Tuning an antibody against a PTS EIIA domain

The starting design is an antibody Fv modeled against a PTS EIIA type-2 domain-containing protein from Erysipelotrichales.

Target: MTFFSSSLFLANEDTPNRDDVLPLLCKSMEELEYVNEGFLTSVMIRETAASTAFGNIAIPHSMEMEALKTCIGVAISQKGIRWDNHIVHVVLLVALNKIDKQIFHDLYEALVDLFSKEDVMERMKECTTFAQFEHMICTSISYQEEETA

Starting design: VH: DVQLQESGPSLVKPSQTLSLTCSVTGDSISKGLWSWIRKFPGNRLEYMGYVEGNGLKAYNPSLKSRISITRDTSKNQYYLDLNSVTTEDTATYYCANLQRDYWGQGTLVTVSA VL: DIVLTQSPATLSVTPGNSVSLSCRASQSVDTRLHWYQQKSHESPRLLIKAVSERMSGIPSRFSGSGSGTDFTLSINSVETEDFGMYFCQQTDSILPTFGGGTKLEIK

Computed backbone of the complex, before any changes:
Amino acid sequence: MTFFSSSLFLANEDTPNRDDVLPLLCKSMEELEYVNEGFLTSVMIRETAASTAFGNIAIPHSMEMEALKTCIGVAISQKGIRWDNHIVHVVLLVALNKIDKQIFHDLYEALVDLFSKEDVMERMKECTTFAQFEHMICTSISYQEEETA
Amino acid sequence: DVQLQESGPSLVKPSQTLSLTCSVTGDSISKGLWSWIRKFPGNRLEYMGYVEGNGLKAYNPSLKSRISITRDTSKNQYYLDLNSVTTEDTATYYCANLQRDYWGQGTLVTVSA
Amino acid sequence: DIVLTQSPATLSVTPGNSVSLSCRASQSVDTRLHWYQQKSHESPRLLIKAVSERMSGIPSRFSGSGSGTDFTLSINSVETEDFGMYFCQQTDSILPTFGGGTKLEIK
Repeated sequence: MTFFSSSLFLANEDTPNRDDVLPLLCKSMEELEYVNEGFLTSVMIRETAASTAFGNIAIPHSMEMEALKTCIGVAISQKGIRWDNHIVHVVLLVALNKIDKQIFHDLYEALVDLFSKEDVMERMKECTTFAQFEHMICTSISYQEEETA
Repeated sequence: DVQLQESGPSLVKPSQTLSLTCSVTGDSISKGLWSWIRKFPGNRLEYMGYVEGNGLKAYNPSLKSRISITRDTSKNQYYLDLNSVTTEDTATYYCANLQRDYWGQGTLVTVSA
Repeated sequence: DIVLTQSPATLSVTPGNSVSLSCRASQSVDTRLHWYQQKSHESPRLLIKAVSERMSGIPSRFSGSGSGTDFTLSINSVETEDFGMYFCQQTDSILPTFGGGTKLEIK
């Protein structure tokens, strides 16, 4: 899974709100040179068009493929993260480069399907390490698209 | 100045696929959230779905088995395909970018034997 | 899926009178509730976003209020140009949805 990394993973940090967690994940992406400055603004603009919160998860992203390198930032919180009127326990911040469009599209569909299952959501919010998260993703997704051309 | 223009057939037979094109001028579809919305006889609006400039999509669950929204950024167009139509799909179809309040003029599609 | 219920379905009014249009959400949508107007033979247009933010060029006789699940569009001193359809719309979910609409017509 080349889009996730321990450098872009937060578990049970003091991030009670969307406005706390997104700047942290975006800053990490900027420091890794995966996105440019302004990515957070693009993500916040996208959020105004339609909430990206679904059940206990939010999948914030920008409307463009402006990433220098495709990556997914992860935040997990047992206490929850206030997403306007929603409380979410998993945040997947997506930064997409056009070179990965098709592979990411297939992964995105798999993630949406996976996180629509309540039993998966209950186990996921208990994750405290990147290794636990990565294991749950790999064992829960029949994901052939990582190997496609 | 931004313009959205729907094009496609005005009459479709039941069980066929309804295919519409939205042509966008004055702005690029490579950014933004680009929607299809329809208005039924009796004035009810239904949000059908969208495609984003990044290619991500969302569809109305009631249509998910029949709907496809795609785009061609080189032509600055995006498309609606609705499979297996019935007379209940008779409506005026709009393309729109709601965040910017851009709307096409709408195109009436009648589904009739 | 978030259902928006608008009432009344039809509202007949004499120009100069004031009216209120109701939109009720099946679950809280916070302040992600918007109002559209559609006059005969026109495309819809956004009147008010985020409950109460009037769009540029919208007369001050239009105002919005509410929060959570109950929202109101008020039109003070209805003018003949105001007749048409009014829809609420929510953006609190991945898929936005519209209310069933209220038709404002001359009495």

H: and L: mark the antibody's heavy and light chains, each numbered sequentially, and unprefixed residues belong to the target. Every structure and binding effect here is computed, and none has been tested at the bench.

CDR-H2 lies along the target's H61–E64 loop, where H:G53 and H:N54 make backbone hydrogen bonds with M63. H:Y50 and H:E52 engage the helical residue R46, while H:L56 rests on H61 and Y108. CDR-L3 covers A49 and the loop after it, and L:R32 forms salt bridges with E47 and D84. Each mutant is built on the running best and compared with it.

1. Consider D to E at position L:30 with D to Y at position L:92, which together are predicted to worsen binding sharply. L:30 leaves the like-charged D84 and merely grazes N56. L:92 trades its hydrogen bonds to H86 for contact with G55. Losing H86 may outweigh any relief from repulsion.

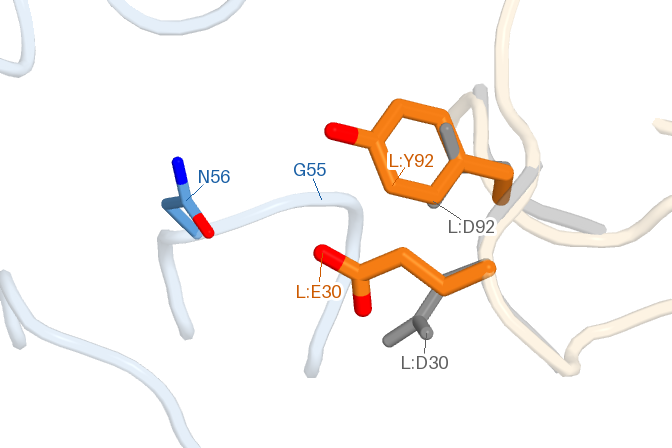
L:D30E and L:D92Y near G55 and N56, with the old binder overlaid on the new pose, old side chains gray, new ones orange and target residues blue. Here and below, any dashes link polar atoms that lie close in one sampled model; the text follows the consensus of the predictions, so the two can differ.

2. The variant with G to P at position H:32, L to N at H:56, Q to H at H:99 and D to I at L:92 loses much of its predicted affinity. It has no reliable pose to inspect. Putting polar asparagine where leucine met H61 and Y108 is one possible cause among several.

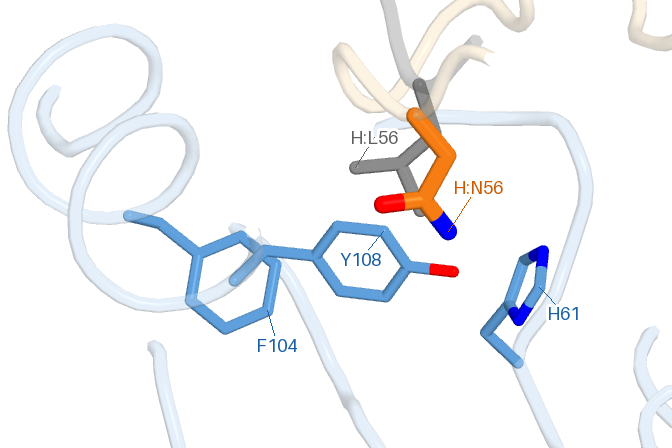
H:L56N overlaid on the earlier pose, beside H61, F104 and Y108.

3. Changing Q to W at position H:99 and D to T at L:92 leaves the modeled binder about as sticky as before. Tryptophan extends the A49 contact to I45 and M63, and L:T92 keeps a backbone hydrogen bond to H86. The extra packing brings no net gain, so the starting design stays.

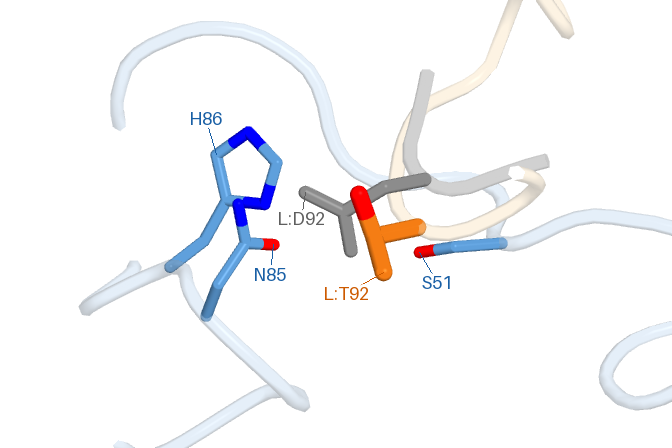
L:D92T with S51, N85 and H86.

4. Consider Y to L at position H:50, N to Y at H:54, L to I at H:56 and R to T at L:32, which are expected to weaken binding greatly. No dependable pose emerges. The original side chains bonded to R46, S62, E47 and D84, so removing several polar anchors at once is a plausible cause.

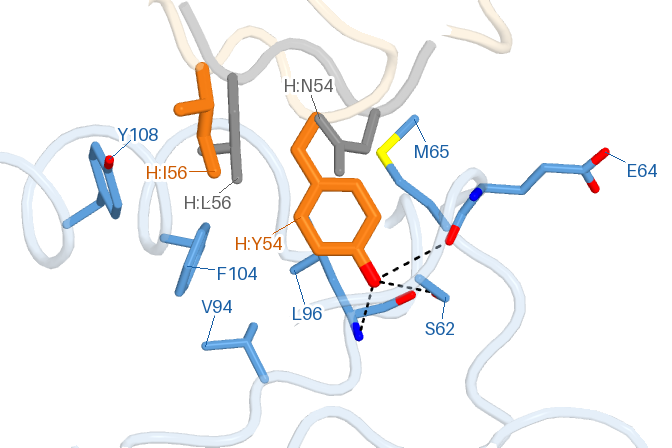
H:N54Y and H:L56I near S62, E64, M65, F104 and Y108.

5. The variant with G to N at position H:53 roughly keeps its predicted affinity. The backbone of H:53 now bonds to K101 instead of M63, while H:G32 picks up a backbone bond to M63. This apparent compensation yields only a tie, and the glycine stays.

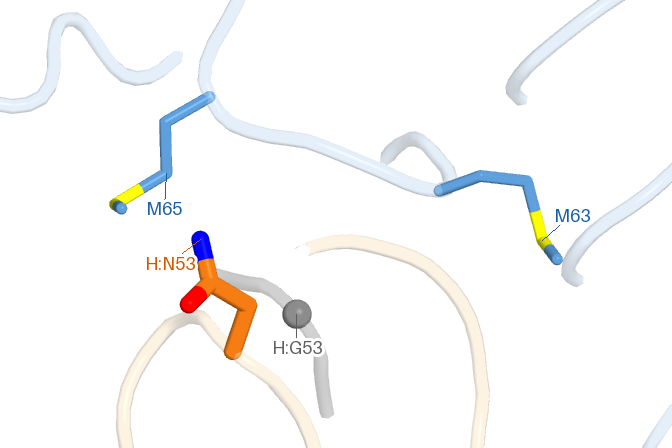
H:G53N beside M63 and M65.

6. Changing G to Y at position H:32, Y to Q at H:50, N to M at H:54 and T to H at L:91 makes the modeled binder less sticky. The pose shifts, and H:M54 finds new packing against M65 and L96. However, H:50 lets go of R46, H:54 loses its bonds to S62 and M63, and L:91 loses its bond to S51. Packing seems a poor substitute for that network.

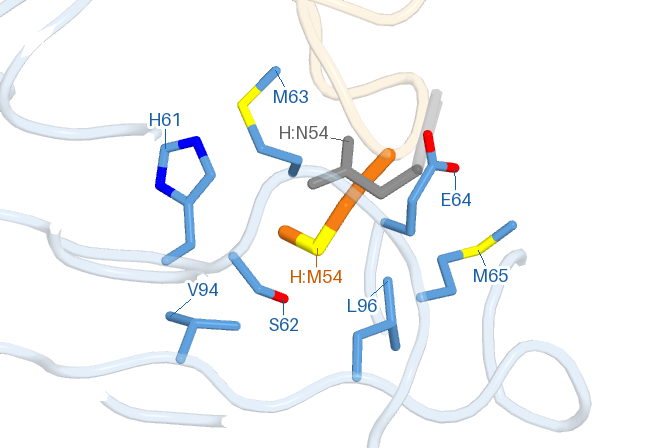
H:N54M among H61 through M65, V94 and L96.

7. Consider G to Y at position H:32, E to D at H:52, S to W at L:28 and T to Y at L:91, which are predicted to worsen binding severely. The pose is too uncertain to read. Aspartate may be too short to reach R46 and H61 as glutamate did, and the new aromatic rings may crowd the interface.

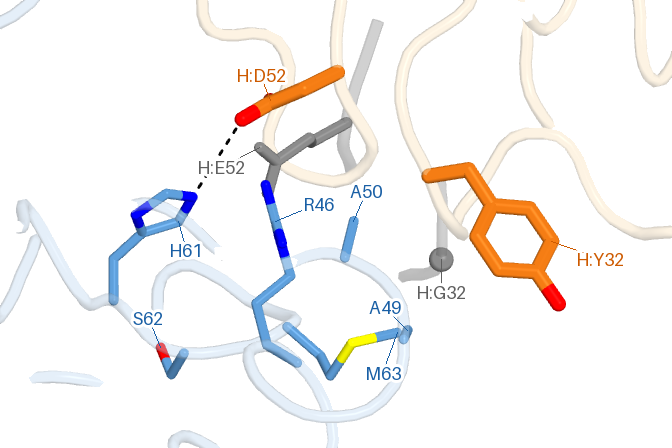
H:E52D and H:G32Y near R46, A49, H61 and M63.

8. The variant with I to K at position L:94 gains predicted affinity and becomes the running best. Isoleucine packed against T52 and F54 and made a backbone bond to S51, whereas lysine only brushes A50, S51 and Y108. These contacts do not explain the gain.

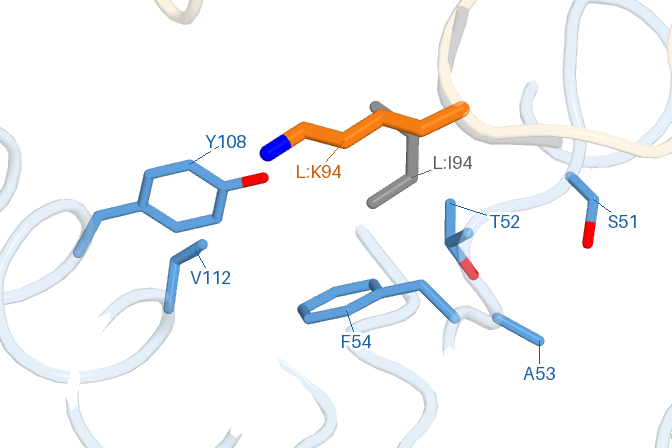
L:I94K near S51, T52, F54 and Y108.

9. Changing L to V at position H:56 renders the modeled binder far less sticky. In the running best, leucine touches H61, F104, H105 and Y108, but the shorter valine reaches only Y108. H:G53 and H:N54 also lose their backbone bonds to M63. Leucine's reach and shape appear to fill this aromatic patch and steady the whole loop.

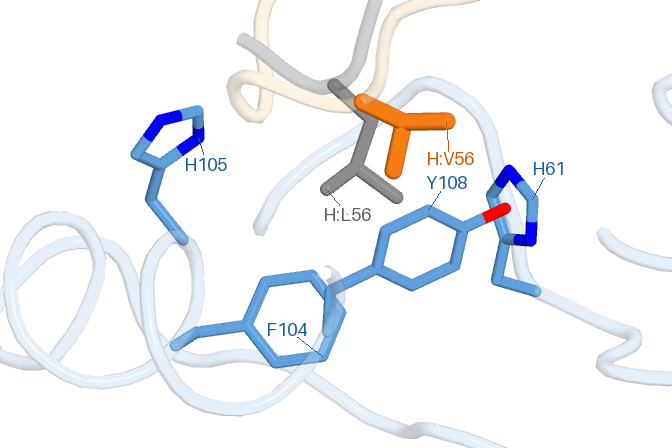
H:L56V facing H61, F104, H105 and Y108.

10. Consider L to M at position H:33, V to A at L:51, D to N at L:92 and K to Q at L:94, which are expected to improve binding. Flexible methionine settles against R46, A49 and M63, which leucine only skimmed. Neutral L:N92 lies against the acidic D84, L:Q94 rests on F54, and L:51 still makes no lasting contact. The credit cannot be divided, and all four mutations enter the running best.

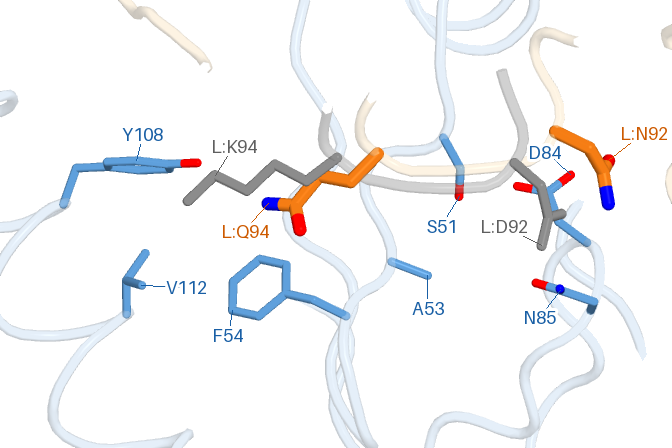
L:D92N and L:K94Q with S51, F54, D84 and N85.

11. The variant with G to S at position H:53, R to A at L:32, T to I at L:91 and S to Y at L:93 suffers a large drop in predicted affinity. H:S53 still bonds to M63, but the light chain loses its salt bridge to D84 and hydrogen bonds to T48 and S51. Those polar losses probably contribute.

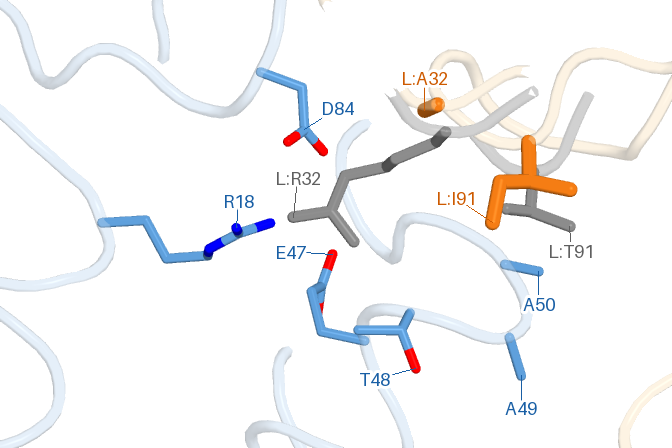
L:T91I and L:R32A near R18, E47, T48, A49 and D84.

12. Changing A to Q at position H:58 and T to A at L:91 makes the modeled binder stickier, and both join the running best. H:58 has no lasting target contact either way. L:A91 gives up threonine's hydrogen bond to T48 but stays against A49. A smaller side chain may sit more comfortably there, though the two mutations are not separated.

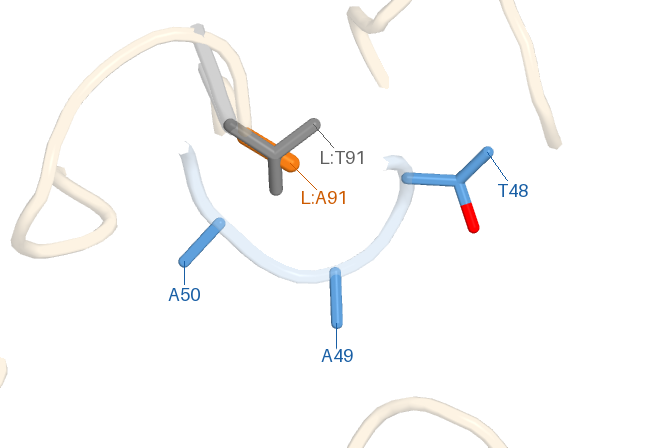
L:T91A beside T48, A49 and A50.

13. Consider M to V at position H:33 with G to L at H:53, which are predicted to weaken binding greatly. Valine keeps R46 and A49 but falls short of M63. H:L53 packs against H61, E64, M65 and L96, yet both it and H:N54 lose their backbone bonds to M63. Again, added packing seems not to repay a disturbed loop.

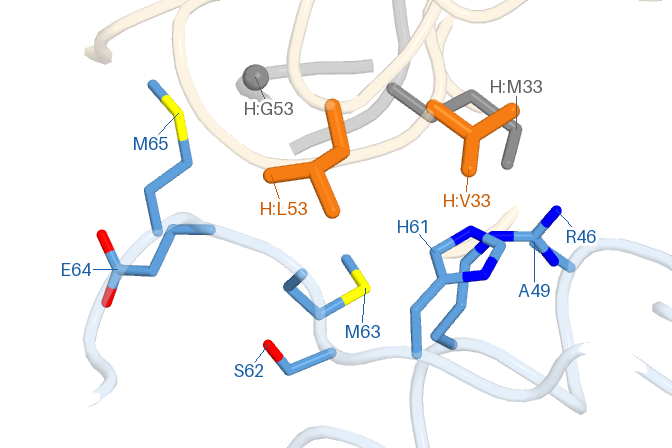
H:M33V and H:G53L with R46, A49 and H61 through M65.

14. The variant with N to H at position L:92 and P to M at L:96 loses a great deal of predicted affinity. L:92 moves from D84 to N85 and H86, while L:96 still touches A50. L:S93 loses its backbone bond to S51, perhaps because proline had been holding CDR-L3 in shape.

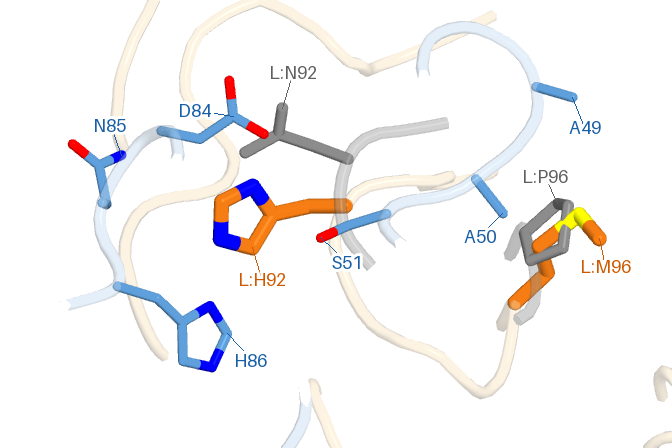
L:N92H and L:P96M near A50, S51, D84, N85 and H86.

15. Changing S to N at position H:30 leaves the modeled binder about equally sticky. Serine skims E64, and asparagine skims M63 and E64, as suits a position on the rim. The running best is unchanged.

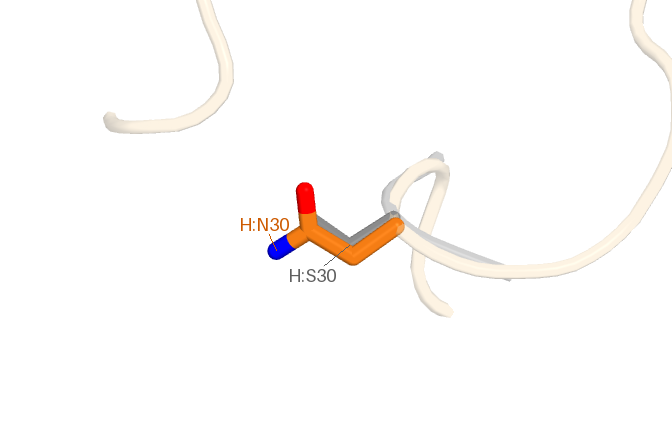
H:S30N, with no target residue close enough to be drawn.

16. Consider A to L at position L:91, which is expected to worsen binding sharply. Both residues touch A49, so the contacts alone give no reason. Tight space is a reasonable inference, since the mutants with histidine, tyrosine or isoleucine here also fare worse, albeit alongside other mutations.

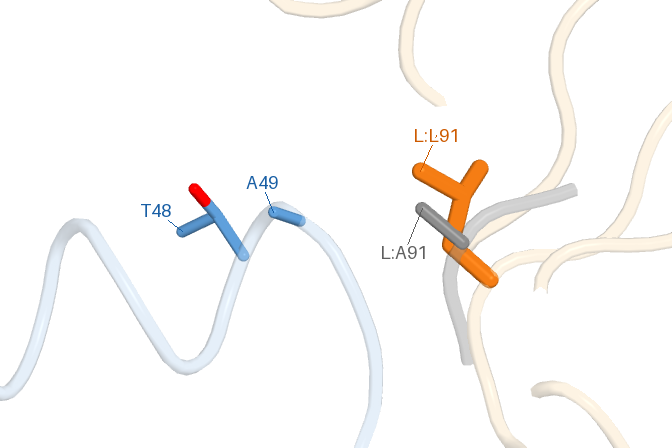
L:A91L against T48 and A49.

The best design overall is mutant 12, with a confidently modeled interface and far better predicted binding than the start. It carries H:M33, H:Q58, L:A51, L:A91, L:N92 and L:Q94.

Final design: VH: DVQLQESGPSLVKPSQTLSLTCSVTGDSISKGMWSWIRKFPGNRLEYMGYVEGNGLKQYNPSLKSRISITRDTSKNQYYLDLNSVTTEDTATYYCANLQRDYWGQGTLVTVSA VL: DIVLTQSPATLSVTPGNSVSLSCRASQSVDTRLHWYQQKSHESPRLLIKAASERMSGIPSRFSGSGSGTDFTLSINSVETEDFGMYFCQQANSQLPTFGGGTKLEIK

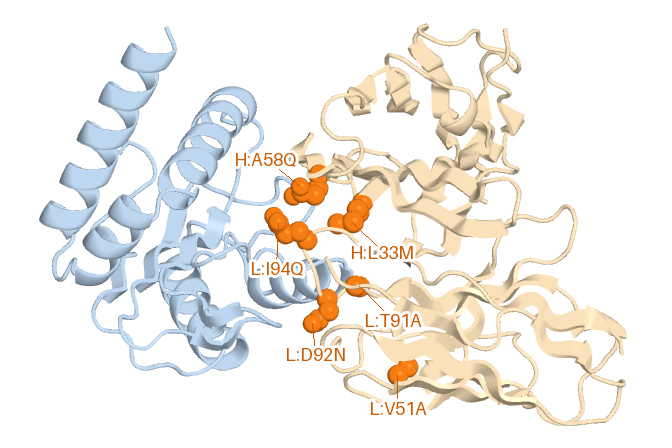
The final complex, with the target pale blue, the binder pale orange and side chains that differ from the start as orange spheres.

Against this target, the predictions most clearly favor leucine at H:56, filling the patch of H61, F104, H105 and Y108, and a small residue at L:91 beside A49. They also favor keeping CDR-H2 paired with the M63 backbone through H:G53 and H:N54.

With less certainty, since these positions change only in combinations, they favor hydrogen bonding from H:Y50 and an acidic H:E52 at R46, a basic L:R32 at D84, and a long, flexible H:M33 reaching M63. In CDR-L3 they favor the polar L:N92 and L:Q94 against D84 and F54, with L:S93 bonded to S51 and proline kept at L:96. The things to avoid are bulk at L:91, a shorter side chain at H:56, and hydrophobic packing gained at the cost of the backbone hydrogen bonds to M63.